# A nanobody against YmgD, substitution by substitution

The target was the YmgD protein from Rhodobacterales.

Target sequence: MLRYFSKYVVATACLFTLGGIAQADEAMDKIITTAQPFMHHSCGSVIASYGDDEAQVAEIVRLMAMVSLYNRQIDILAELPEEQDRDGLKDEFIEELEDACDDDPGMLLAGAVDLAVKETMEAFD

Starting nanobody, numbered sequentially rather than by an antibody scheme: QVQLQESGGGLVQAGGSLRLSCAVSGITISEYFMYWYRQAPGKQRELVAIIPSSNTADYADSAKGRFTISRDNTKNTVYLQMDNLKPEDTAVYYCNASDTFNQYWGQGTQVTVSS

This is the structural model for those sequences.
Amino acid sequence: MLRYFSKYVVATACLFTLGGIAQADEAMDKIITTAQPFMHHSCGSVIASYGDDEAQVAEIVRLMAMVSLYNRQIDILAELPEEQDRDGLKDEFIEELEDACDDDPGMLLAGAVDLAVKETMEAFD
Amino acid sequence: QVQLQESGGGLVQAGGSLRLSCAVSGITISEYFMYWYRQAPGKQRELVAIIPSSNTADYADSAKGRFTISRDNTKNTVYLQMDNLKPEDTAVYYCNASDTFNQYWGQGTQVTVSS
């Protein structure tokens, strides 16, 4: 699971042309480490465990989405540099995630998040 | 309009302490991952500290044990307490607020540590 994502993290760092590649690697390592305790959850089990704390569920999803974007080598600010062009990304992402989790509450949440990232970014392509 | 405004930098002698503040408007920091970065002349920007919305802080190796990030959600403000400062801590320090789809930067505050 995280070993698979770590493989892409190394490759992504080598491909960046921006001067912040080393800093991005260290920050992403902290995000991956913070995400690790939650990576075993399904869509259903995260709600069963943390459903009374909406802020914590939202944080878990944000962590997984940041890992997904990094592994997919998606730089949202480079692809959509104007803030108004990013309008609706969050709403589309939430819709895609809810659809994936409603279709299969037993799927891993990280997988549902990754699918939602993919579909959201394709919609704003 | 989102604004991140750093303050509290200055000149301090080695071994001294500073407390940086990042006052935030236009967003609610409890919904964001808050970061401190720094950039020394001629070097790339580097992570110093991160505090997620859960308030479990983490630090770059260079800062661990000397620096403390914290947040006050009621004041919409993030802090960096810097103790036992060294000349190599000299840099412009930047506050950052990030979520999945947006990222906001402050303008930075200069920290200079003299020998």
């Amino acid at each position: 699971m995280l070993r698979y994502f770590s493989k892409y993290v190394v490759a992504t760092a080598c491909l960046f042309t921006l001067g912040g590649i080393a800093q991005a690697d260290e920050a992403m390592d902290k995000i991956i480490t913070t995400a690790q305790p939650f990576m075993h959850h399904s869509c259903g089990s995260v709600i069963a465990s943390y459903g009374d704390d909406e802020a914590q569920v939202a944080e878990i999803v944000r962590l997984m989405a940041m890992v997904s974007l990094y592994n997919r080598q998606i730089d949202i600010l480079a692809e959509l540099p104007e803030e108004q062009d990013r309008d609706g990304l969050k709403d589309e992402f939430i819709e895609e995630l809810e659809d994936a989790c409603d279709d299969d509450p037993g799927m891993l949440l990280a997988g549902a998040v990754d699918l939602a990232v993919k579909e959201t970014m394709e919609a704003f392509d | 309009q989102v604004q991140l405004q750093e303050s509290g930098g200055g000149l301090v002698q080695a071994g001294g302490s500073l407390r940086l503040s990042c006052a935030v408007s236009g967003i609610t920091i409890s919904e964001y991952f808050m970061y401190w970065y720094r950039q020394a002349p001629g070097k790339q920007r580097e992570l110093v500290a991160i505090i997620p919305s859960s308030n479990t802080a983490d630090y770059a190796d260079s800062a661990k044990g000397r620096f403390t990030i914290s947040r006050d959600n009621t004041k919409n403000t993030v802090y960096l307490q810097m103790d036992n400062l060294k000349p190599e801590d000299t840099a412009v320090y930047y506050c950052n607020a990030s979520d999945t789809f947006n990222q906001y930067w402050g303008q930075g505050t200069q920290v200079t540590v003299s020998s």

All structures and effects on binding described here came from computation, and none was measured by experiment.

## Trial 1: S53W + Y104W

The first trial put tryptophan at two binder positions. S53 in CDR2 had hydrogen-bonded to target E59, and Y104 in CDR3 had hydrogen-bonded to target E83 and rested against it. The pair was predicted to weaken affinity severely.

The variant could not be placed reliably on the target. Each substitution traded a hydroxyl beside a carboxylate for a bulky indole, so either could have been responsible. The starting design remained the parent.

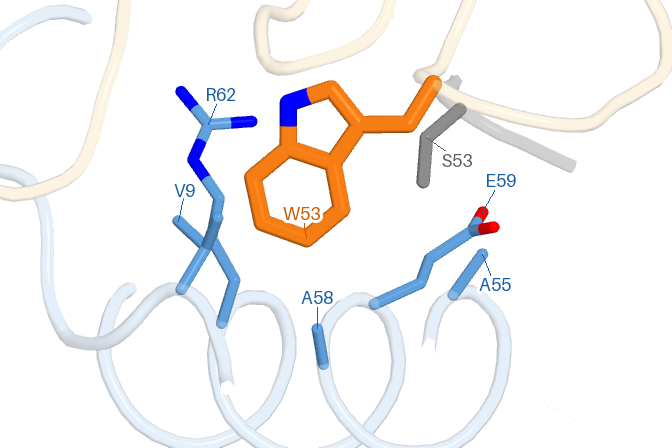
S53W near target A58, E59 and R62, with the old side chain in gray, the new one in orange and target residues in blue. Here and below, any dashes link polar atoms that lie close in one sampled model; only those that persist from model to model count as bonds in the text.

## Trial 2: D99M

Binder D99, in CDR3, only grazed target R62 and M66. Replacing it with methionine was expected to make binding much weaker.

No dependable binding mode emerged, and the parent was kept. Such light contacts did not explain so large a loss. The aspartate may have supported the loop's shape or complemented the nearby arginine's charge.

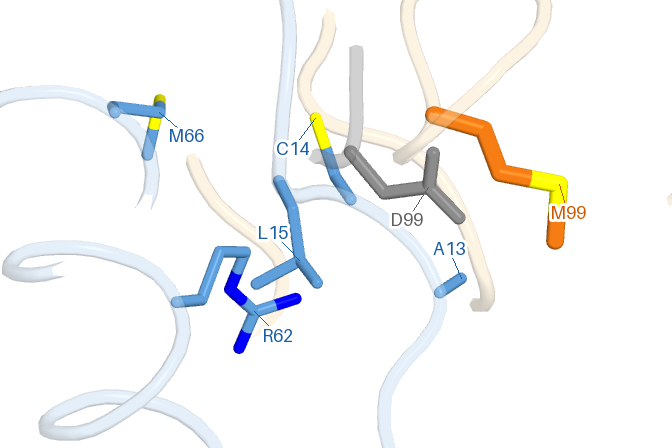
D99M with target residues including R62 and M66.

## Trial 3: S98E

The neighboring binder residue, S98, scarcely reached target M66. With glutamate there, the computed verdict on binding was a gain.

E98 now packed against M66. No salt bridge appeared, so the benefit probably came from reach, with the glutamate's methylenes meeting a methionine that serine was too short to cover. S98E was carried forward in the new parent.

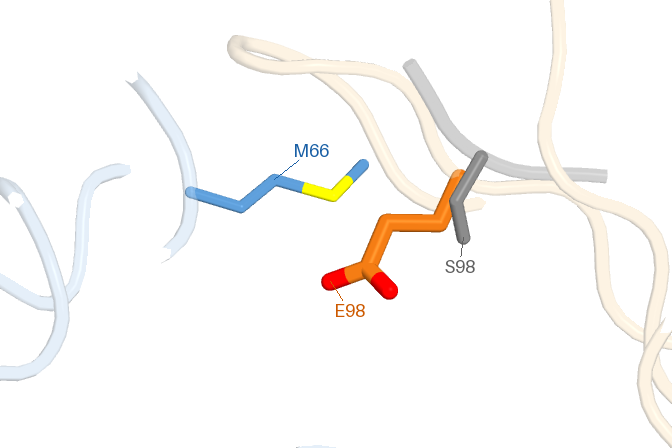
S98E beside target M66.

## Trial 4: S53R

In this parent, binder S53 hydrogen-bonded to target E59 through both backbone and side chain, and also to target R62. Arginine at this position greatly weakened predicted binding.

The model no longer settled on a convincing complex. An arginine might seem a natural partner for E59, but the serine already sat close to it, and a long cationic side chain may have been crowded there or repelled by R62. The substitution was dropped.

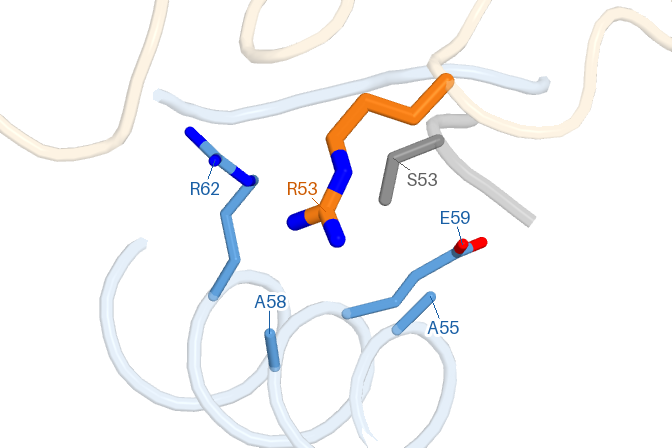
S53R with target A55, A58, E59 and R62.

## Trial 5: I50E + Q103V

Binder I50, in CDR2, lay against target K30, while Q103 in CDR3 lay against target L77. Introduced together, glutamate and valine were a major setback for modelled binding.

There was no trustworthy arrangement to inspect. On paper both looked reasonable, an acid near a lysine and a hydrophobe near a leucine. Burying a charge at position 50 may have been costly, but the two effects could not be separated. The parent stood.

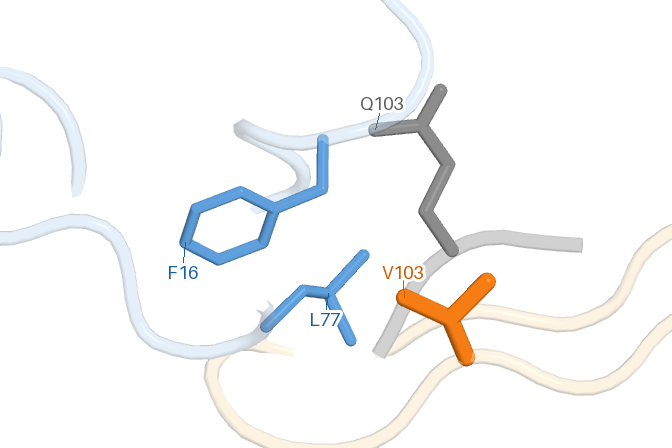
Q103V with target F16 and L77.

## Trial 6: F101Y

Binder F101 in CDR3 nestled among target I76, L89, K90 and F93, and its backbone hydrogen-bonded to target R86. Tyrosine was predicted to lower affinity.

Y101 retained L89 and K90 but lost I76, F93 and the backbone bond. The added hydroxyl probably found neither room nor a partner in this largely hydrophobic pocket, keeping the ring from seating fully. Phenylalanine stayed.

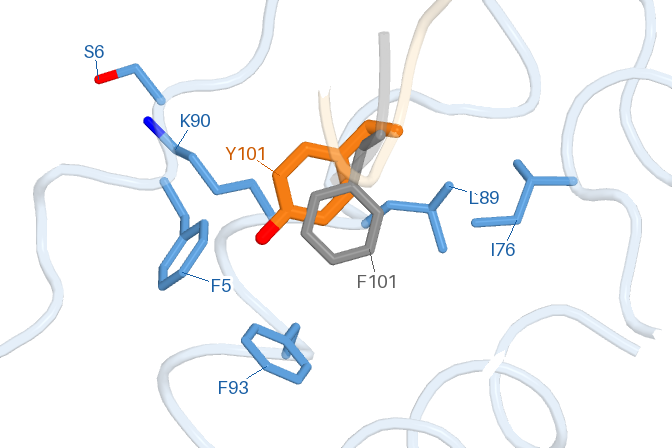
F101Y with target residues including I76, L89, K90 and F93.

## Trial 7: F101Q

The same binder phenylalanine, with its contacts to target I76, R86, L89, K90 and F93, was next changed to glutamine. This was expected to leave binding far weaker.

The variant had no credible placement and was discarded. A flexible amide offers little to a pocket lined with nonpolar carbon. Taken with the tyrosine result, this suggested that F101 was an anchor whose site disfavored polar groups.

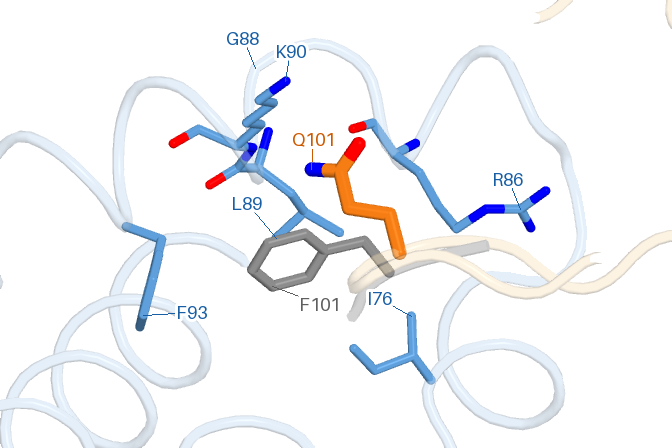
F101Q, laid onto the parent's pose, with target residues including I76, R86, L89, K90 and F93.

## Trial 8: N102G

Binder N102, next along CDR3, hydrogen-bonded to target R86 and leaned against it. For glycine, the prediction came out as a loss of binding.

G102 made no persistent contact, and the binder shifted. The backbone bond from binder F101 to R86 disappeared, as did the packing of binder I50 on target K30. The asparagine probably helped hold the loop against R86, a job that a flexible residue with no side chain could not do. The parent was unchanged.

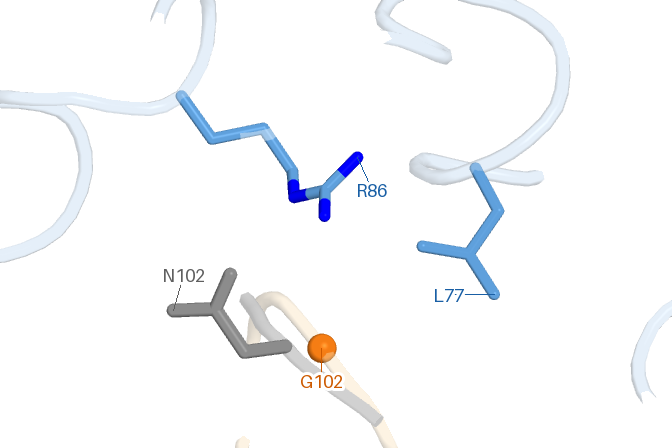
N102G with target L77 and R86.

## Trial 9: F33N + S53E

Binder F33 in CDR1 covered target I31, E59, L63 and M66, and binder S53 hydrogen-bonded to target E59 and R62. Changing them to asparagine and glutamate sharply weakened computed binding.

No reliable complex was found, and neither change was kept. Asparagine removed nonpolar surface from a mostly hydrophobic patch, while glutamate brought a negative charge up to E59. Either or both could have done the damage.

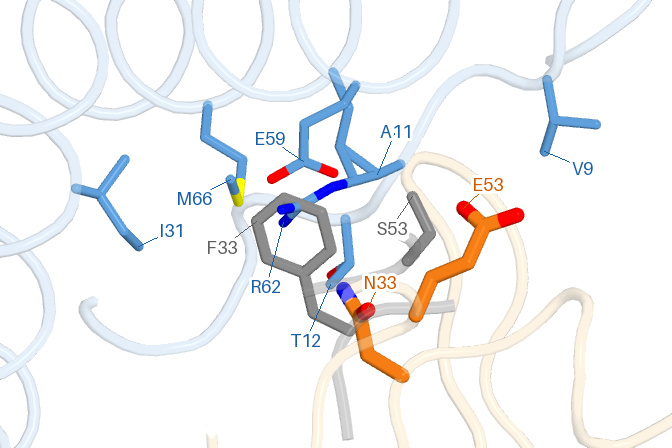
F33N + S53E with target residues including I31, E59, R62 and M66.

## Trial 10: P52I

Binder P52 in CDR2 made only glancing contact with target E59. Isoleucine in its place was a predicted improvement for binding.

I52 packed against target T34 and L63. The binder also moved, giving up the backbone bonds from its S53 and S54 to E59 and the bond from S53 to target R62. The new nonpolar packing, perhaps helped by release of the proline's backbone constraint, apparently outweighed those losses. This variant became the parent.

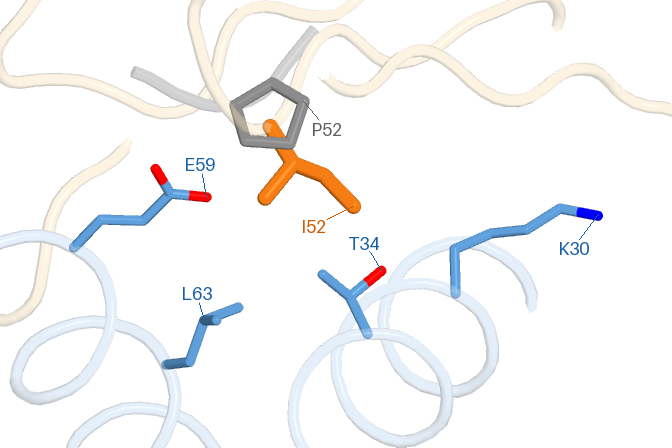
P52I with target K30, T34, E59 and L63.

## Trial 11: S53T + T100I

After that shift, binder S53 simply rested against target E59, and T100 in CDR3 touched target A65. Threonine and isoleucine at these respective positions were predicted to raise affinity.

T53 kept the E59 contact, and binder S54 hydrogen-bonded to E59 through backbone and side chain. I100 reached beyond A65 to target R62 and F93. Threonine stayed close to serine in size, while isoleucine kept threonine's branching and added nonpolar surface. Either could have produced the gain, and both were carried forward.

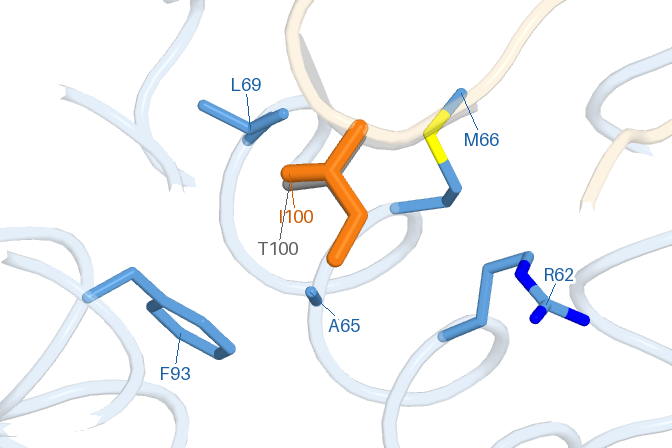
T100I with target R62, A65, M66, L69 and F93.

## Trial 12: E98L + I100D

Binder E98 lay against target M66, and I100 against target R62, A65 and F93. Substituting leucine and aspartate was expected to make binding much weaker.

The variant found no well-defined position on the target and was set aside. Aspartate was the more obvious suspect, since it put a charge beside A65 and F93, but a contribution from leucine could not be excluded.

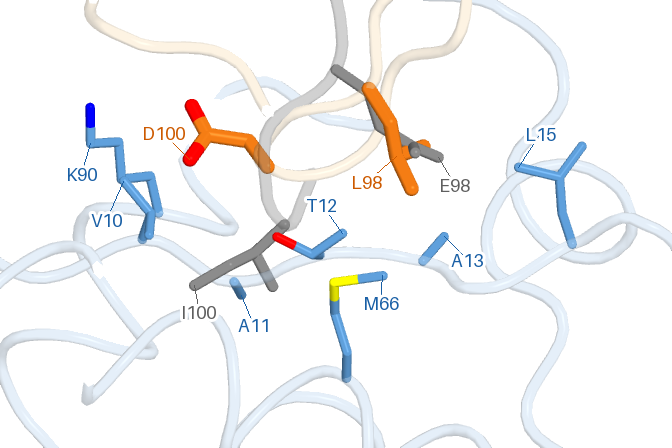
E98L + I100D with target residues including M66 and K90.

## Trial 13: N102K

Binder N102 still hydrogen-bonded to target R86 when it was changed to lysine. The computed result was a loss of binding.

K102 held no lasting contact, and the binder repositioned. Its I52 moved from target K30 to target E59, and its D99 formed salt bridges with target R62 and K90, which evidently did not compensate. Lysine cannot accept a hydrogen bond from arginine and would tend to repel it. The parent kept N102.

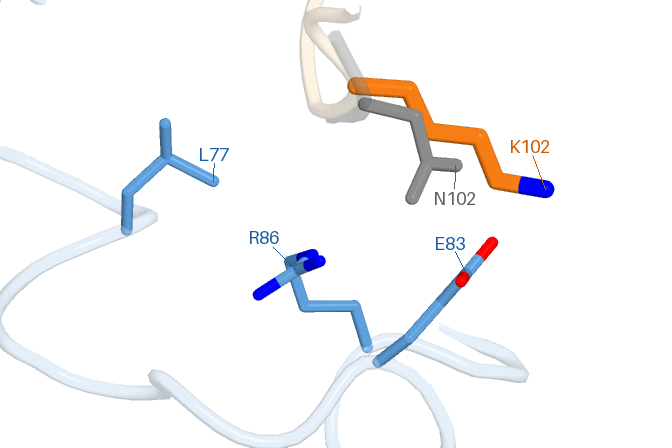
N102K with target L77, E83 and R86.

## Trial 14: E98W + N102Q

This trial enlarged binder E98, which touched target M66, and lengthened binder N102, the partner of target R86. Together the substitutions markedly weakened modelled binding.

W98 contacted M66 and target L77, while Q102 bonded to R86, packed against it and reached the backbone of target E83. Binder S30 gained a backbone bond to target R62, and binder E31 a salt bridge to target K90. However, binder I100 left R62 and target F93 for M66. Displacing I100 may have been the cost, though the contacts alone did not account for so large a loss or identify the culprit. Neither substitution was retained.

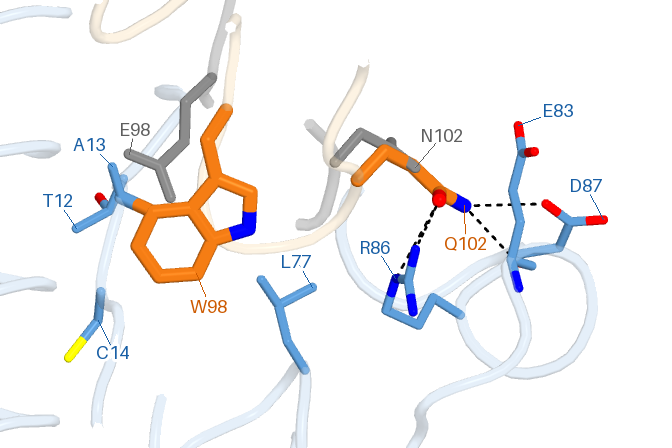
E98W + N102Q with target residues including L77, E83, R86 and D87.

## Trial 15: F33I

Binder F33 at this point touched target I31, R62, L63 and M66. Introducing isoleucine was an improvement for predicted binding.

I33 contacted just I31 and M66, but binder Y37, in the framework, now met target Q23, and binder F101 reached target T120. A smaller side chain that was still hydrophobic may have let the two surfaces settle closer together. F33I joined the parent.

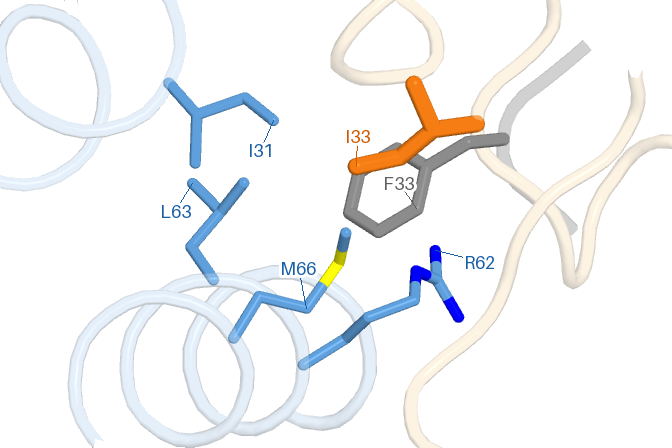
F33I with target I31, R62, L63 and M66.

## Trial 16: I100F

Binder I100 sat against target R62, A65 and F93. Phenylalanine there was predicted to reduce affinity.

F100 preserved those contacts and added target K90, but its neighbor, binder F101, lost target T120. The larger ring probably gained its own contact at the expense of the anchor's seating. Isoleucine was retained.

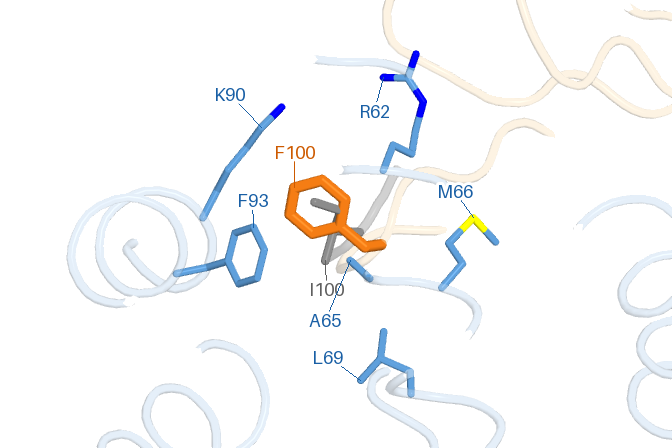
I100F with target residues including R62, A65, K90 and F93.

## Trial 17: T56N + I100L

Binder T56 in CDR2 packed against target T34, and I100 again had target R62, A65 and F93 as partners. Changing them to asparagine and leucine was expected to weaken binding substantially.

N56 hardly reached T34, and L100 kept A65 and F93 but lost R62. Binder Y37 also parted from target Q23, and binder F101 from target T120. Both substitutions removed a beta-branched side chain, which may have loosened the fit, but their shares were unresolved. The parent stayed as it was.

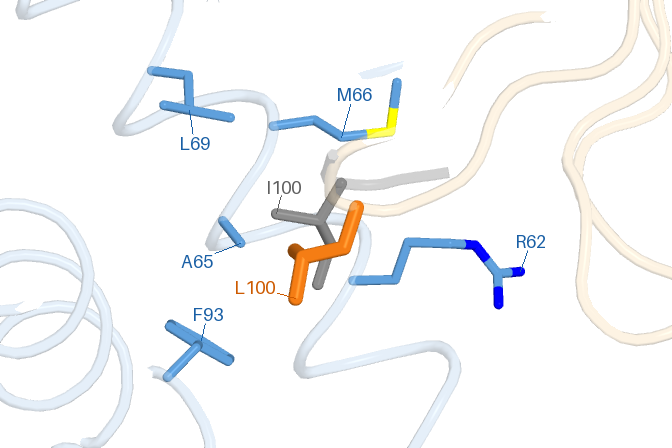
I100L with target R62, A65, M66, L69 and F93.

## Trial 18: Y32F

Binder Y32 in CDR1 only brushed target R62. Removing its hydroxyl left the predicted binding essentially unchanged.

F32 was just as peripheral, which suggested that the hydroxyl contributed little to the interface. The parent kept its tyrosine.

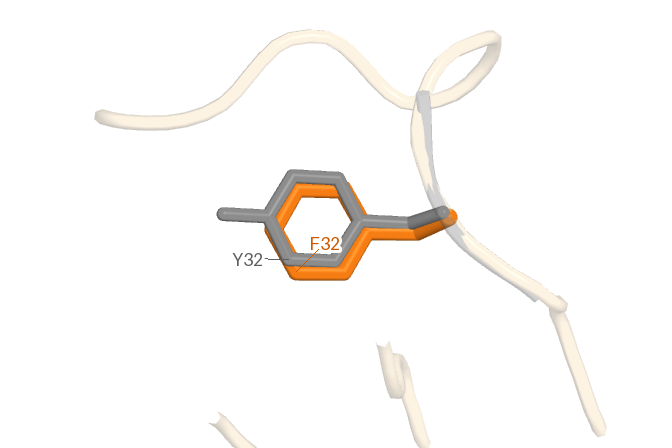
Y32F, with no target residue near enough to be drawn.

## The final design

The best design was the one from trial 15, carrying F33I + P52I + S53T + S98E + T100I. Its interface was modelled with confidence, and it was predicted to bind far better than the starting nanobody.

Final sequence: QVQLQESGGGLVQAGGSLRLSCAVSGITISEYIMYWYRQAPGKQRELVAIIITSNTADYADSAKGRFTISRDNTKNTVYLQMDNLKPEDTAVYYCNAEDIFNQYWGQGTQVTVSS

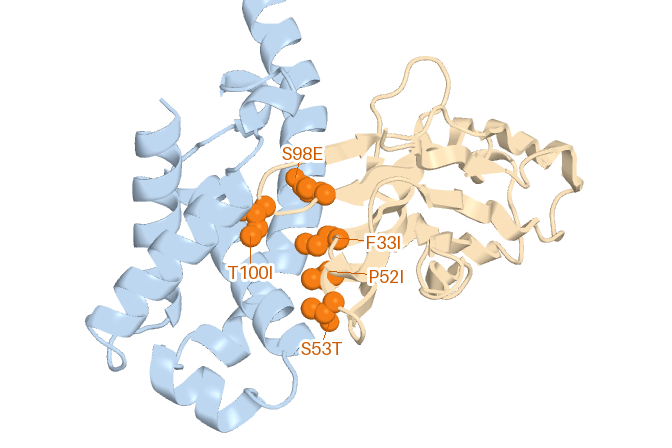
The whole final complex, with the target in pale blue, the binder in pale orange and the side chains that differ from the start as orange spheres.

## What the predictions favored against YmgD

On this helical surface, the predictions favored a closely fitted hydrophobic CDR3. Binder F101 filled the site formed by target I76, L89, K90, F93 and T120, where tyrosine and glutamine both did worse. Beside it, isoleucine at binder position 100 suited target R62, A65 and F93 better than phenylalanine did. Binder E98 supplied the reach to meet target M66, and compact hydrophobes at binder positions 33 and 52 covered target I31 and M66, and target K30, I31 and T34, respectively.

Polar contacts surrounded this core. The favored design had a small hydroxyl residue at binder position 53 beside target E59, asparagine at 102 to bond with target R86, and aspartate at 99 despite its light contact. It also retained bonds from binder S54 to target E59, binder D58 to target K30 and binder Y104 to target E83, with framework contacts around target Q23, E26 and A27, although none of these was tested alone.

The predictions argued against polar groups in the F101 pocket, arginine at binder position 53, glycine or lysine at 102, methionine at 99, and extra bulk at 100. New contacts made by a larger side chain were no guarantee of a predicted gain when its neighbors lost theirs.